# Side-chain swaps in a minibinder for 5-aminolevulic acid synthase

The starting design is an 84-residue helical minibinder that rests its second and third helices against a Paracoccaceae protein annotated as 5-aminolevulic acid synthase. Every structure and effect on binding here is computed, not measured.

The target, possibly a single domain: MRLKTIGLAAGLMLASTALVSAQDIQAESYQLDGVQITVIAHPFLAEDELMTLRLVGQNRDALELFVPDGPGYAALAIAPEEGFVRNGVPVDSAIAISGLQDIDTARASALEACDAARQTTQNCVVALEVAPR

The starting binder: SEEELEEIRKKYEEVAEEAREYEEEEYEKIKSKKARRIFSLLVSMLALPRYSLRNADEATAKKYLEGGKKFLKFIKEMYEELAQ

Binder helix 2 begins beside an acidic target helix, where Lys34 and Arg37 form salt bridges with target Glu47 and Asp48. Further along, the binder's Met45, Leu48 and Pro49 meet a hydrophobic patch around target Leu65 and Phe66, and its Tyr51 lies on a target strand. From helix 3, Phe71 and Phe74 flank target Ala62.

Below, residues belong to the binder unless marked as the target's.

## Trial 1: leucine in place of Met45, glutamate in place of Tyr51

With these swaps, predicted binding is down against the starting design. Position 45 trades target Val56 and Phe66 for target Thr52 and Phe84. Tyr51 covers target Ile95, Ile97 and Ala113, whereas glutamate finds no lasting partner. A charge probably suits that nonpolar surface poorly, though the effects can't be separated.

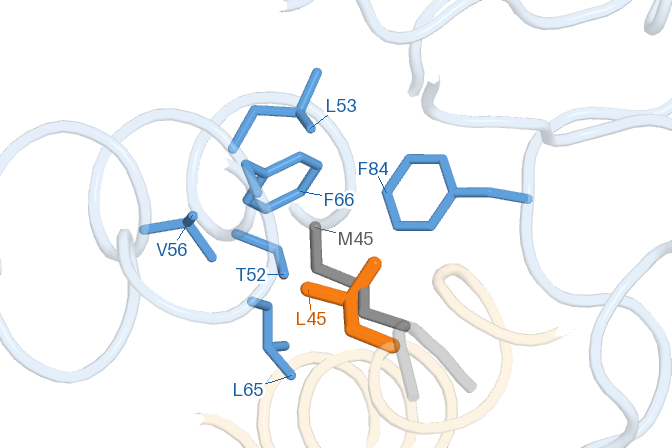
Leucine in place of Met45 near target Thr52, Val56 and Phe84, with the old side chain gray, the new one orange and target residues blue. Each close-up shows one of several predicted models, with close polar atoms joined by dashes; the discussion ignores those that don't recur across predictions.

## Trial 2: tryptophan in place of Met45, valine in place of Phe71

Predicted affinity declines sharply from the running best, and no reliable pose emerges. Both original residues touch target Val56 and its hydrophobic neighbors. Tryptophan may crowd that patch, or valine may leave it underfilled.

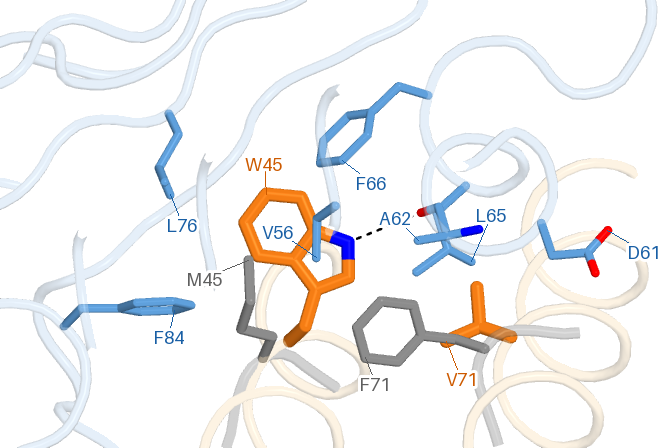
Tryptophan in place of Met45 and valine in place of Phe71, near target Val56, Leu65 and Phe66.

## Trial 3: valine in place of Tyr12, asparagine in place of Phe74

This pair is a large computed regression, with the binder's placement uncertain. Tyr12, in helix 1, only grazes target Leu65, while Phe74 rests on target Asn59 and Ala62. Removing the rings may cost interface packing, support for the fold, or both.

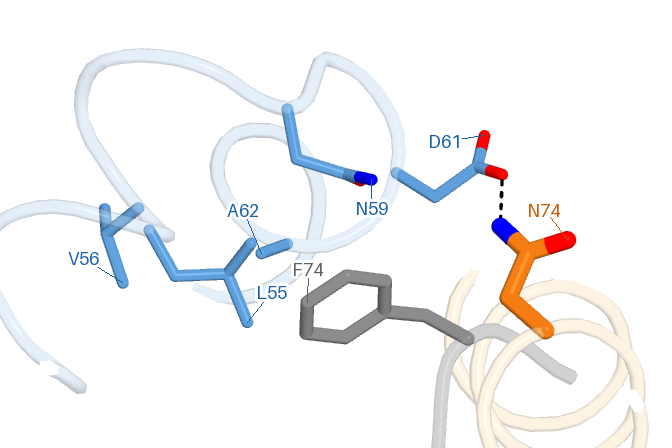
Asparagine in place of Phe74, near target Asn59 and Ala62.

## Trial 4: lysine in place of Glu17, alanine in place of Leu41

In silico, affinity improves over the running best. Position 17, in helix 1, makes no consistent target contact either way. Leu41 presses against target Asp48, Glu49 and Thr52, while alanine touches target Val85. Trimming a greasy side chain beside acids plausibly helps, though lysine could also complement the target's negative charge from afar. Both swaps carry forward.

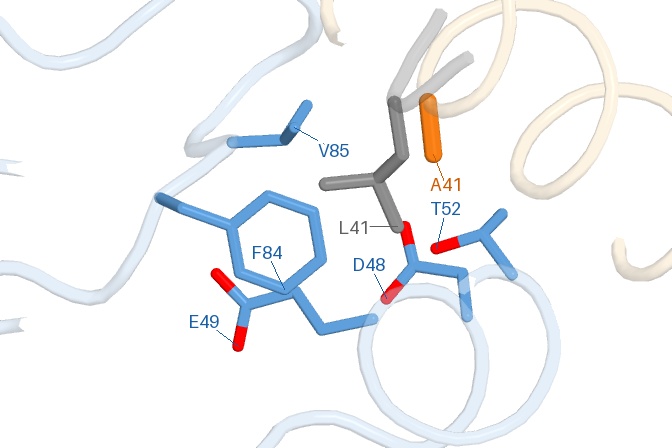
Alanine in place of Leu41, near target Asp48, Thr52 and Val85.

## Trial 5: threonine in place of Leu48

As a result of this swap, predicted affinity increases. Leucine touches target Phe66, Leu76, Phe84 and Ala94. Threonine gives up the phenylalanines, but its backbone now hydrogen-bonds to the backbone of target Ala96. The smaller side chain may let helix 2 settle closer to that strand. Thr48 stays.

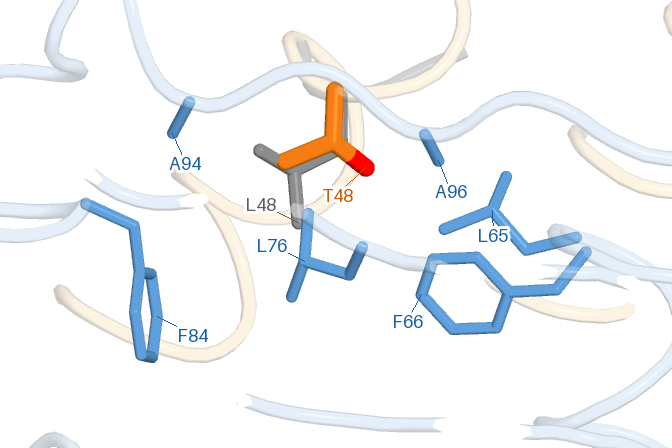
Threonine in place of Leu48, near target Leu76, Ala94 and Ala96.

## Trial 6: methionine in place of Phe74

Modelled affinity turns out much lower. Methionine keeps target Leu55 and reaches target Asp61 but loses target Asn59 and Ala62, while Phe71 slips off target Val56. New polar contacts elsewhere don't compensate, suggesting that a flat ring fits here better than a flexible chain.

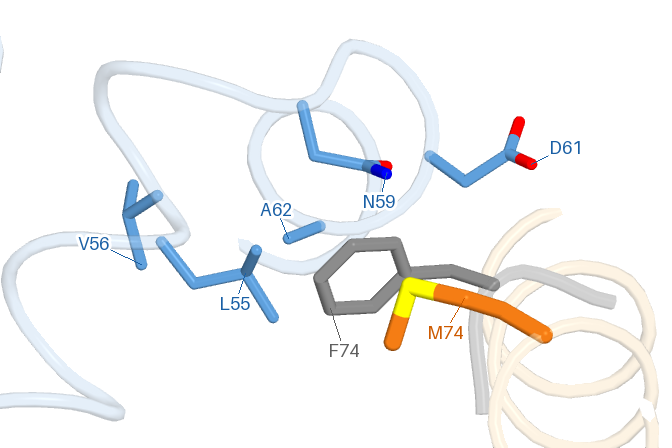
Methionine in place of Phe74, near target Leu55, Asn59 and Ala62.

## Trial 7: asparagine in place of Lys34, leucine in place of Ile38, histidine in place of Lys63, arginine in place of Tyr64

These swaps send predicted binding far down, leaving no trustworthy pose. The original residues supply a salt bridge to target Glu47, packing on target Asp48, Met51, Pro68 and Asp69, and a hydrogen bond to target Ser98. Both ends of the interface change, so no single swap takes the blame.

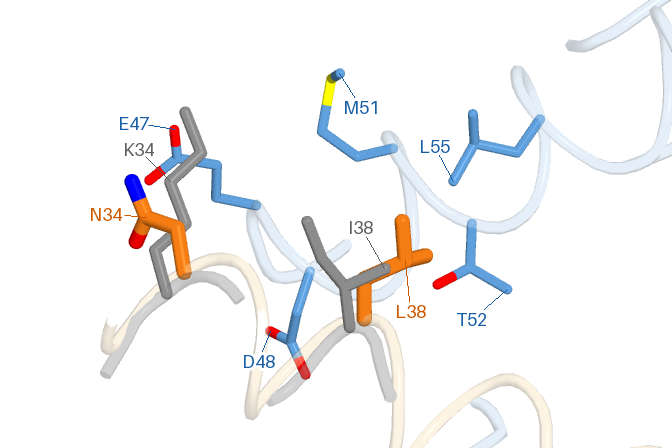
Leucine in place of Ile38 and asparagine in place of Lys34, laid onto the earlier pose near target Glu47, Asp48 and Met51.

## Trial 8: glutamate in place of Arg37, phenylalanine in place of Ser44, serine in place of Thr60, arginine in place of Lys70

The prediction is a steep decline in affinity. Glu37 puts a negative charge beside target Asp48, a likely repulsion. Phe44 leaves target Pro90 for target Gly88 and Val89, and may be too bulky for that loop. The others look milder: Ser60 brushes target Asp69, and Arg70 preserves the salt bridge to target Glu64.

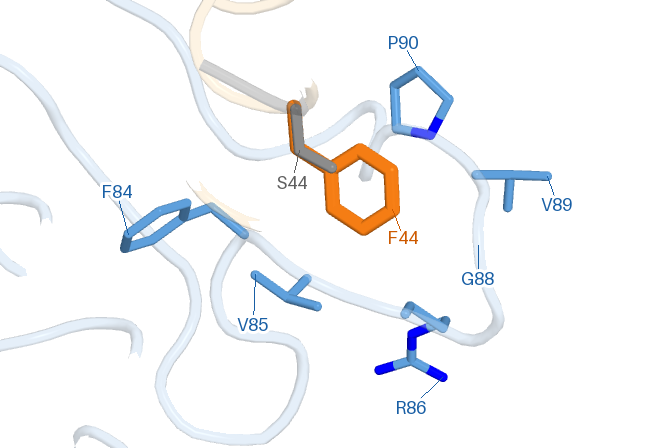
Phenylalanine in place of Ser44, near target Val85, Gly88 and Val89.

## Trial 9: serine in place of Pro49

This swap is a computed regression from the running best. Serine still touches target Leu65, but Ser44, Met45 and Ala47 lose target Val85, Phe66 and Pro90, respectively. A small polar residue may seat this stretch less well on the hydrophobic patch.

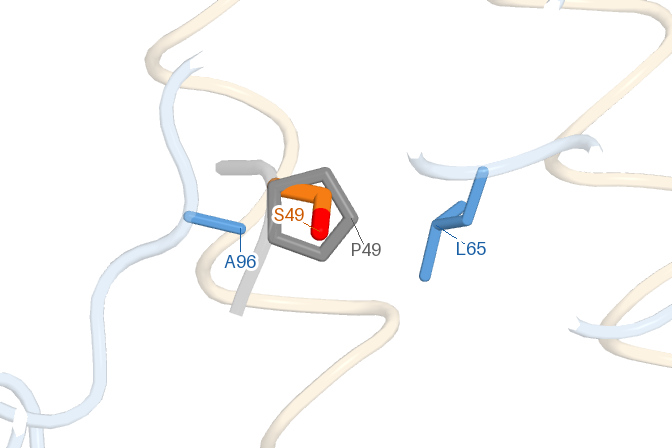
Serine in place of Pro49, near target Leu65 and Ala96.

## Trial 10: glycine in place of Ser44, asparagine in place of Tyr64

In silico, affinity falls relative to the running best. Glycine only skims target Val85 and Pro90, where serine packs, and may loosen the helix. Asn64 touches target Pro68 but lacks tyrosine's hydrogen bond to target Ser98. Either loss could matter.

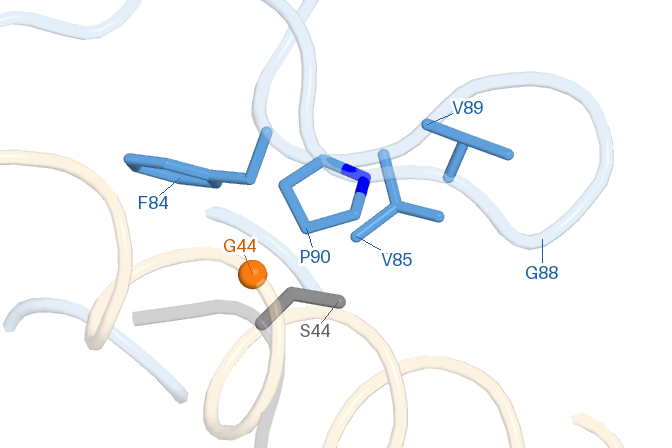
Glycine in place of Ser44, near target Val85 and Pro90.

## Trial 11: proline in place of Ile38, tyrosine in place of Phe74

With this pair, expected affinity decreases greatly. Proline loses isoleucine's hold on target Asp48 and Met51 and may distort helix 2. Tyrosine gives up target Leu55 and Ala62 and merely grazes target Asn59 and Asp61, perhaps because its hydroxyl displaces the ring.

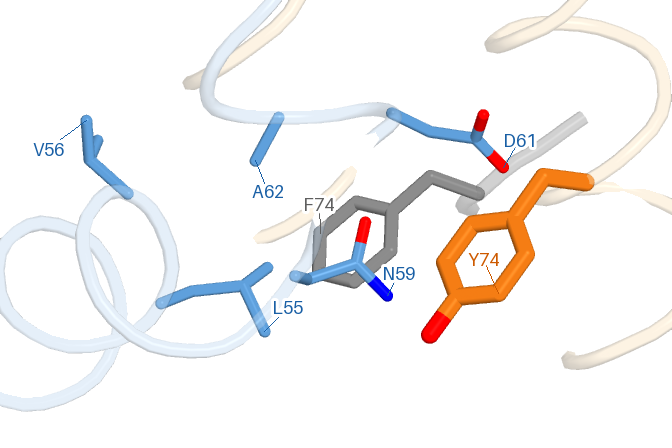
Tyrosine in place of Phe74, near target Asn59, Asp61 and Ala62.

## Trial 12: leucine in place of both Lys34 and Met45

Predicted affinity turns out higher. Leu34 exchanges the salt bridge to target Glu47 for broader packing across target Glu47, Asp48 and Met51. Leu45 keeps target Phe84 but drops target Thr52 and Phe66, and Lys63 gains a salt bridge to target Asp69.

Both leucines carry forward. Leu45 also appears in trial 1, which points to Glu51 as the likelier problem there, although the surrounding design differs.

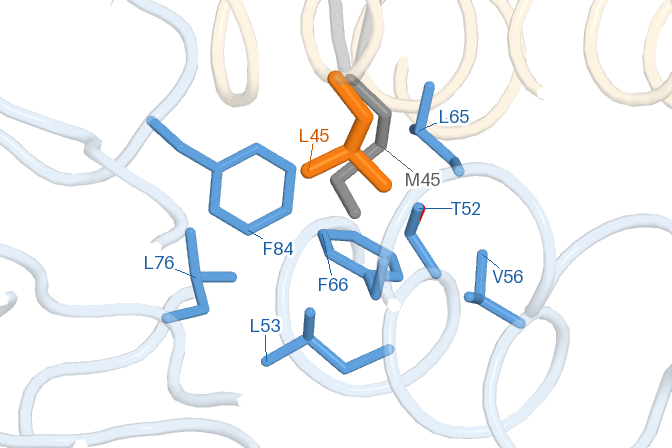
Leucine in place of Met45, near target Thr52, Phe66 and Phe84.

## Trial 13: lysine in place of Ala35, alanine in place of Ser44, valine in place of Pro49, histidine in place of Phe71

Together, these swaps move predicted binding up. Valine adds target Phe66 to proline's contact with target Leu65, and may make the helix more regular. Histidine loses target Val56 but stays against target Ala62 and Leu65, hydrogen-bonding to that alanine's backbone.

Ala44 retains target Val85 and Pro90, Lys35 has no regular partner, and Lys73 gains a salt bridge to target Asp61. All four swaps are kept, with their individual contributions unresolved.

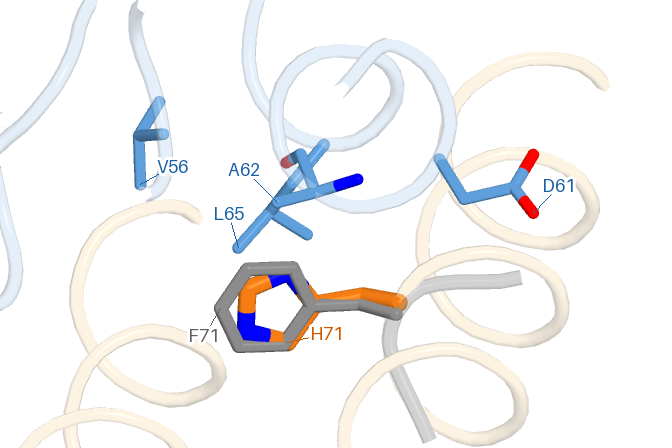
Histidine in place of Phe71, near target Ala62 and Leu65.

## Trial 14: lysine in place of Arg37, histidine in place of Ala44

Computed affinity shows a decline from the running best. Lysine touches target Asp48 without arginine's salt bridge. Histidine spreads onto target Gly88 and Val89 while Ala47 loses target Pro90, hinting that extra bulk nudges the helix off this loop.

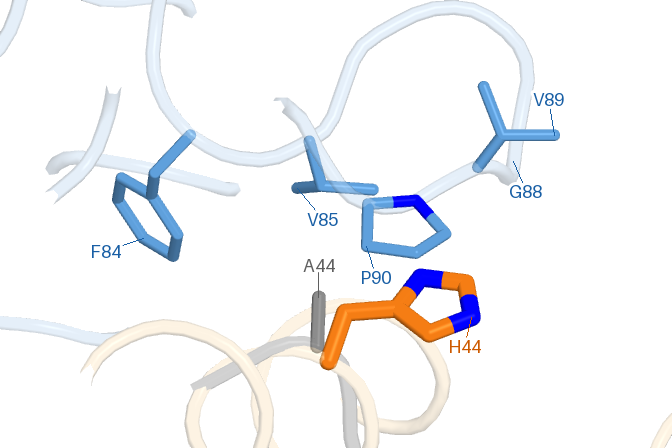
Histidine in place of Ala44, near target Gly88, Val89 and Pro90.

## Trial 15: glutamate in place of Leu46, arginine in place of Met78

The pair is a major predicted regression, without a dependable pose. Leu46 and Met78 only brush target Leu65 and Leu55, respectively, so direct contacts explain little. The new charges may disrupt packing between the binder's own helices.

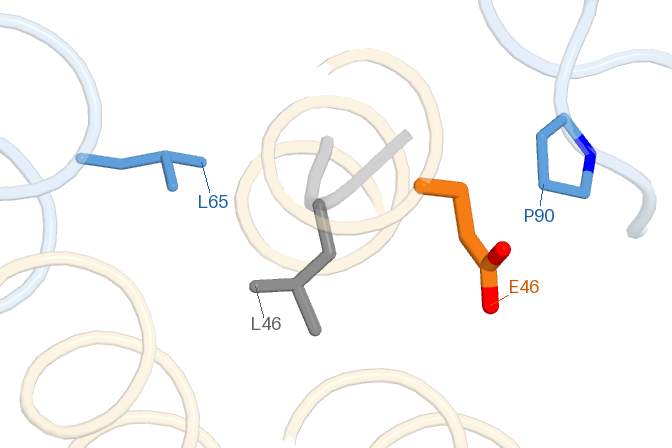
Glutamate in place of Leu46, laid onto the earlier pose near target Leu65 and Pro90.

## Trial 16: glutamate in place of Ser40, aspartate in place of Leu45

In silico, affinity drops far below the running best, and the binder can't be placed with confidence. Ser40 lightly touches target Val85 and Gly88, while Leu45 sits against target Thr52 and Phe84. Burying aspartate there is probably costly, and both swaps add negative charge facing an acidic target.

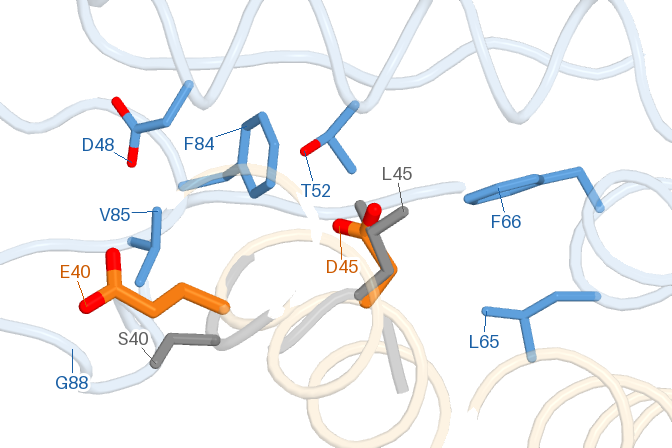
Aspartate in place of Leu45 and glutamate in place of Ser40, laid onto the earlier pose near target Thr52, Phe84 and Val85.

## Trial 17: phenylalanine in place of Arg37, methionine in place of Ile38, isoleucine in place of Ala47, tryptophan in place of His71

As a result of these swaps, predicted affinity decreases sharply. Phe37 cannot form the salt bridge to target Asp48, Met38 scarcely reaches target Met51, and Trp71 lacks the hydrogen bond to target Ala62. Ile47 keeps target Pro90. Added hydrophobic bulk apparently doesn't repay the lost interactions.

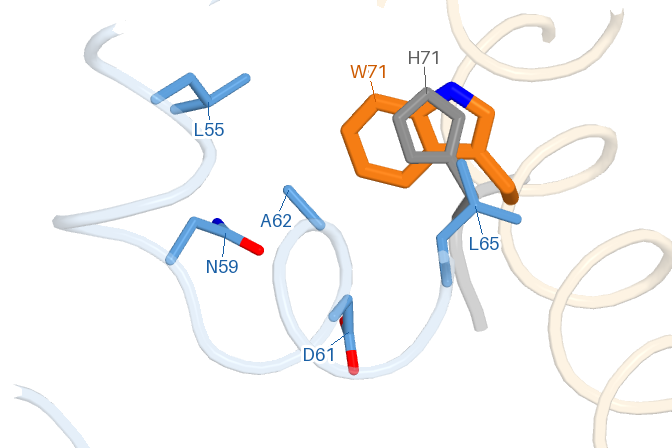
Tryptophan in place of His71, near target Asp61, Ala62 and Leu65.

## The final design

The best design comes from trial 13 and carries Lys17, Leu34, Lys35, Ala41, Ala44, Leu45, Thr48, Val49 and His71. Its predicted binding is far better than the start's, and its interface is modelled with confidence.

The final binder: SEEELEEIRKKYEEVAKEAREYEEEEYEKIKSKLKRRIFSALVALLATVRYSLRNADEATAKKYLEGGKKHLKFIKEMYEELAQ

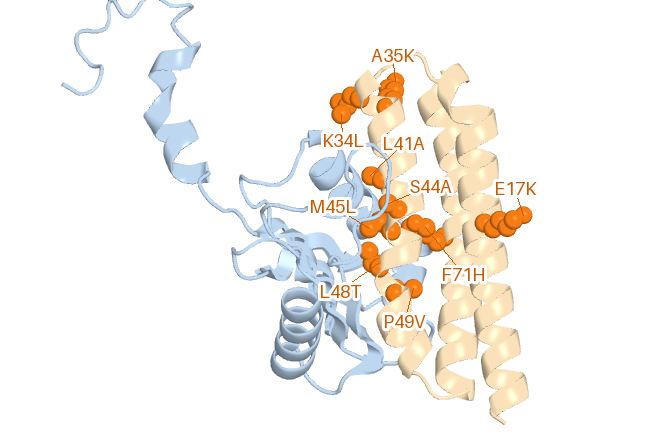
The final complex, with the target pale blue, the binder pale orange and side chains that differ from the start as orange spheres.

## What this target wants from a binder

Along helix 2, the predictions favor medium-sized nonpolar side chains: Leu34 and Ile38 on target Met51, Leu45 on target Phe84, and Val49 on target Leu65 and Phe66. They favor alanine at 41 and 44, beside the target loop. Against the target strand, they favor compact Thr48, with its backbone hydrogen bond, and the ring of Tyr51.

On helix 3, the preferred set is Phe74 and His71 around target Ala62, with Tyr64 hydrogen-bonding to target Ser98. Positive charges complete the interface, as Arg37, Lys70 and Lys73 pair with target Asp48, Glu64 and Asp61.

The predictions disfavor designs with acids at 37, 45, 46 or 51, glycine or rings at 44, proline at 38, serine at 49, or any tested replacement for Phe74. Only positions 48, 49 and 74 are tested by single swaps, so those lessons are the firmest.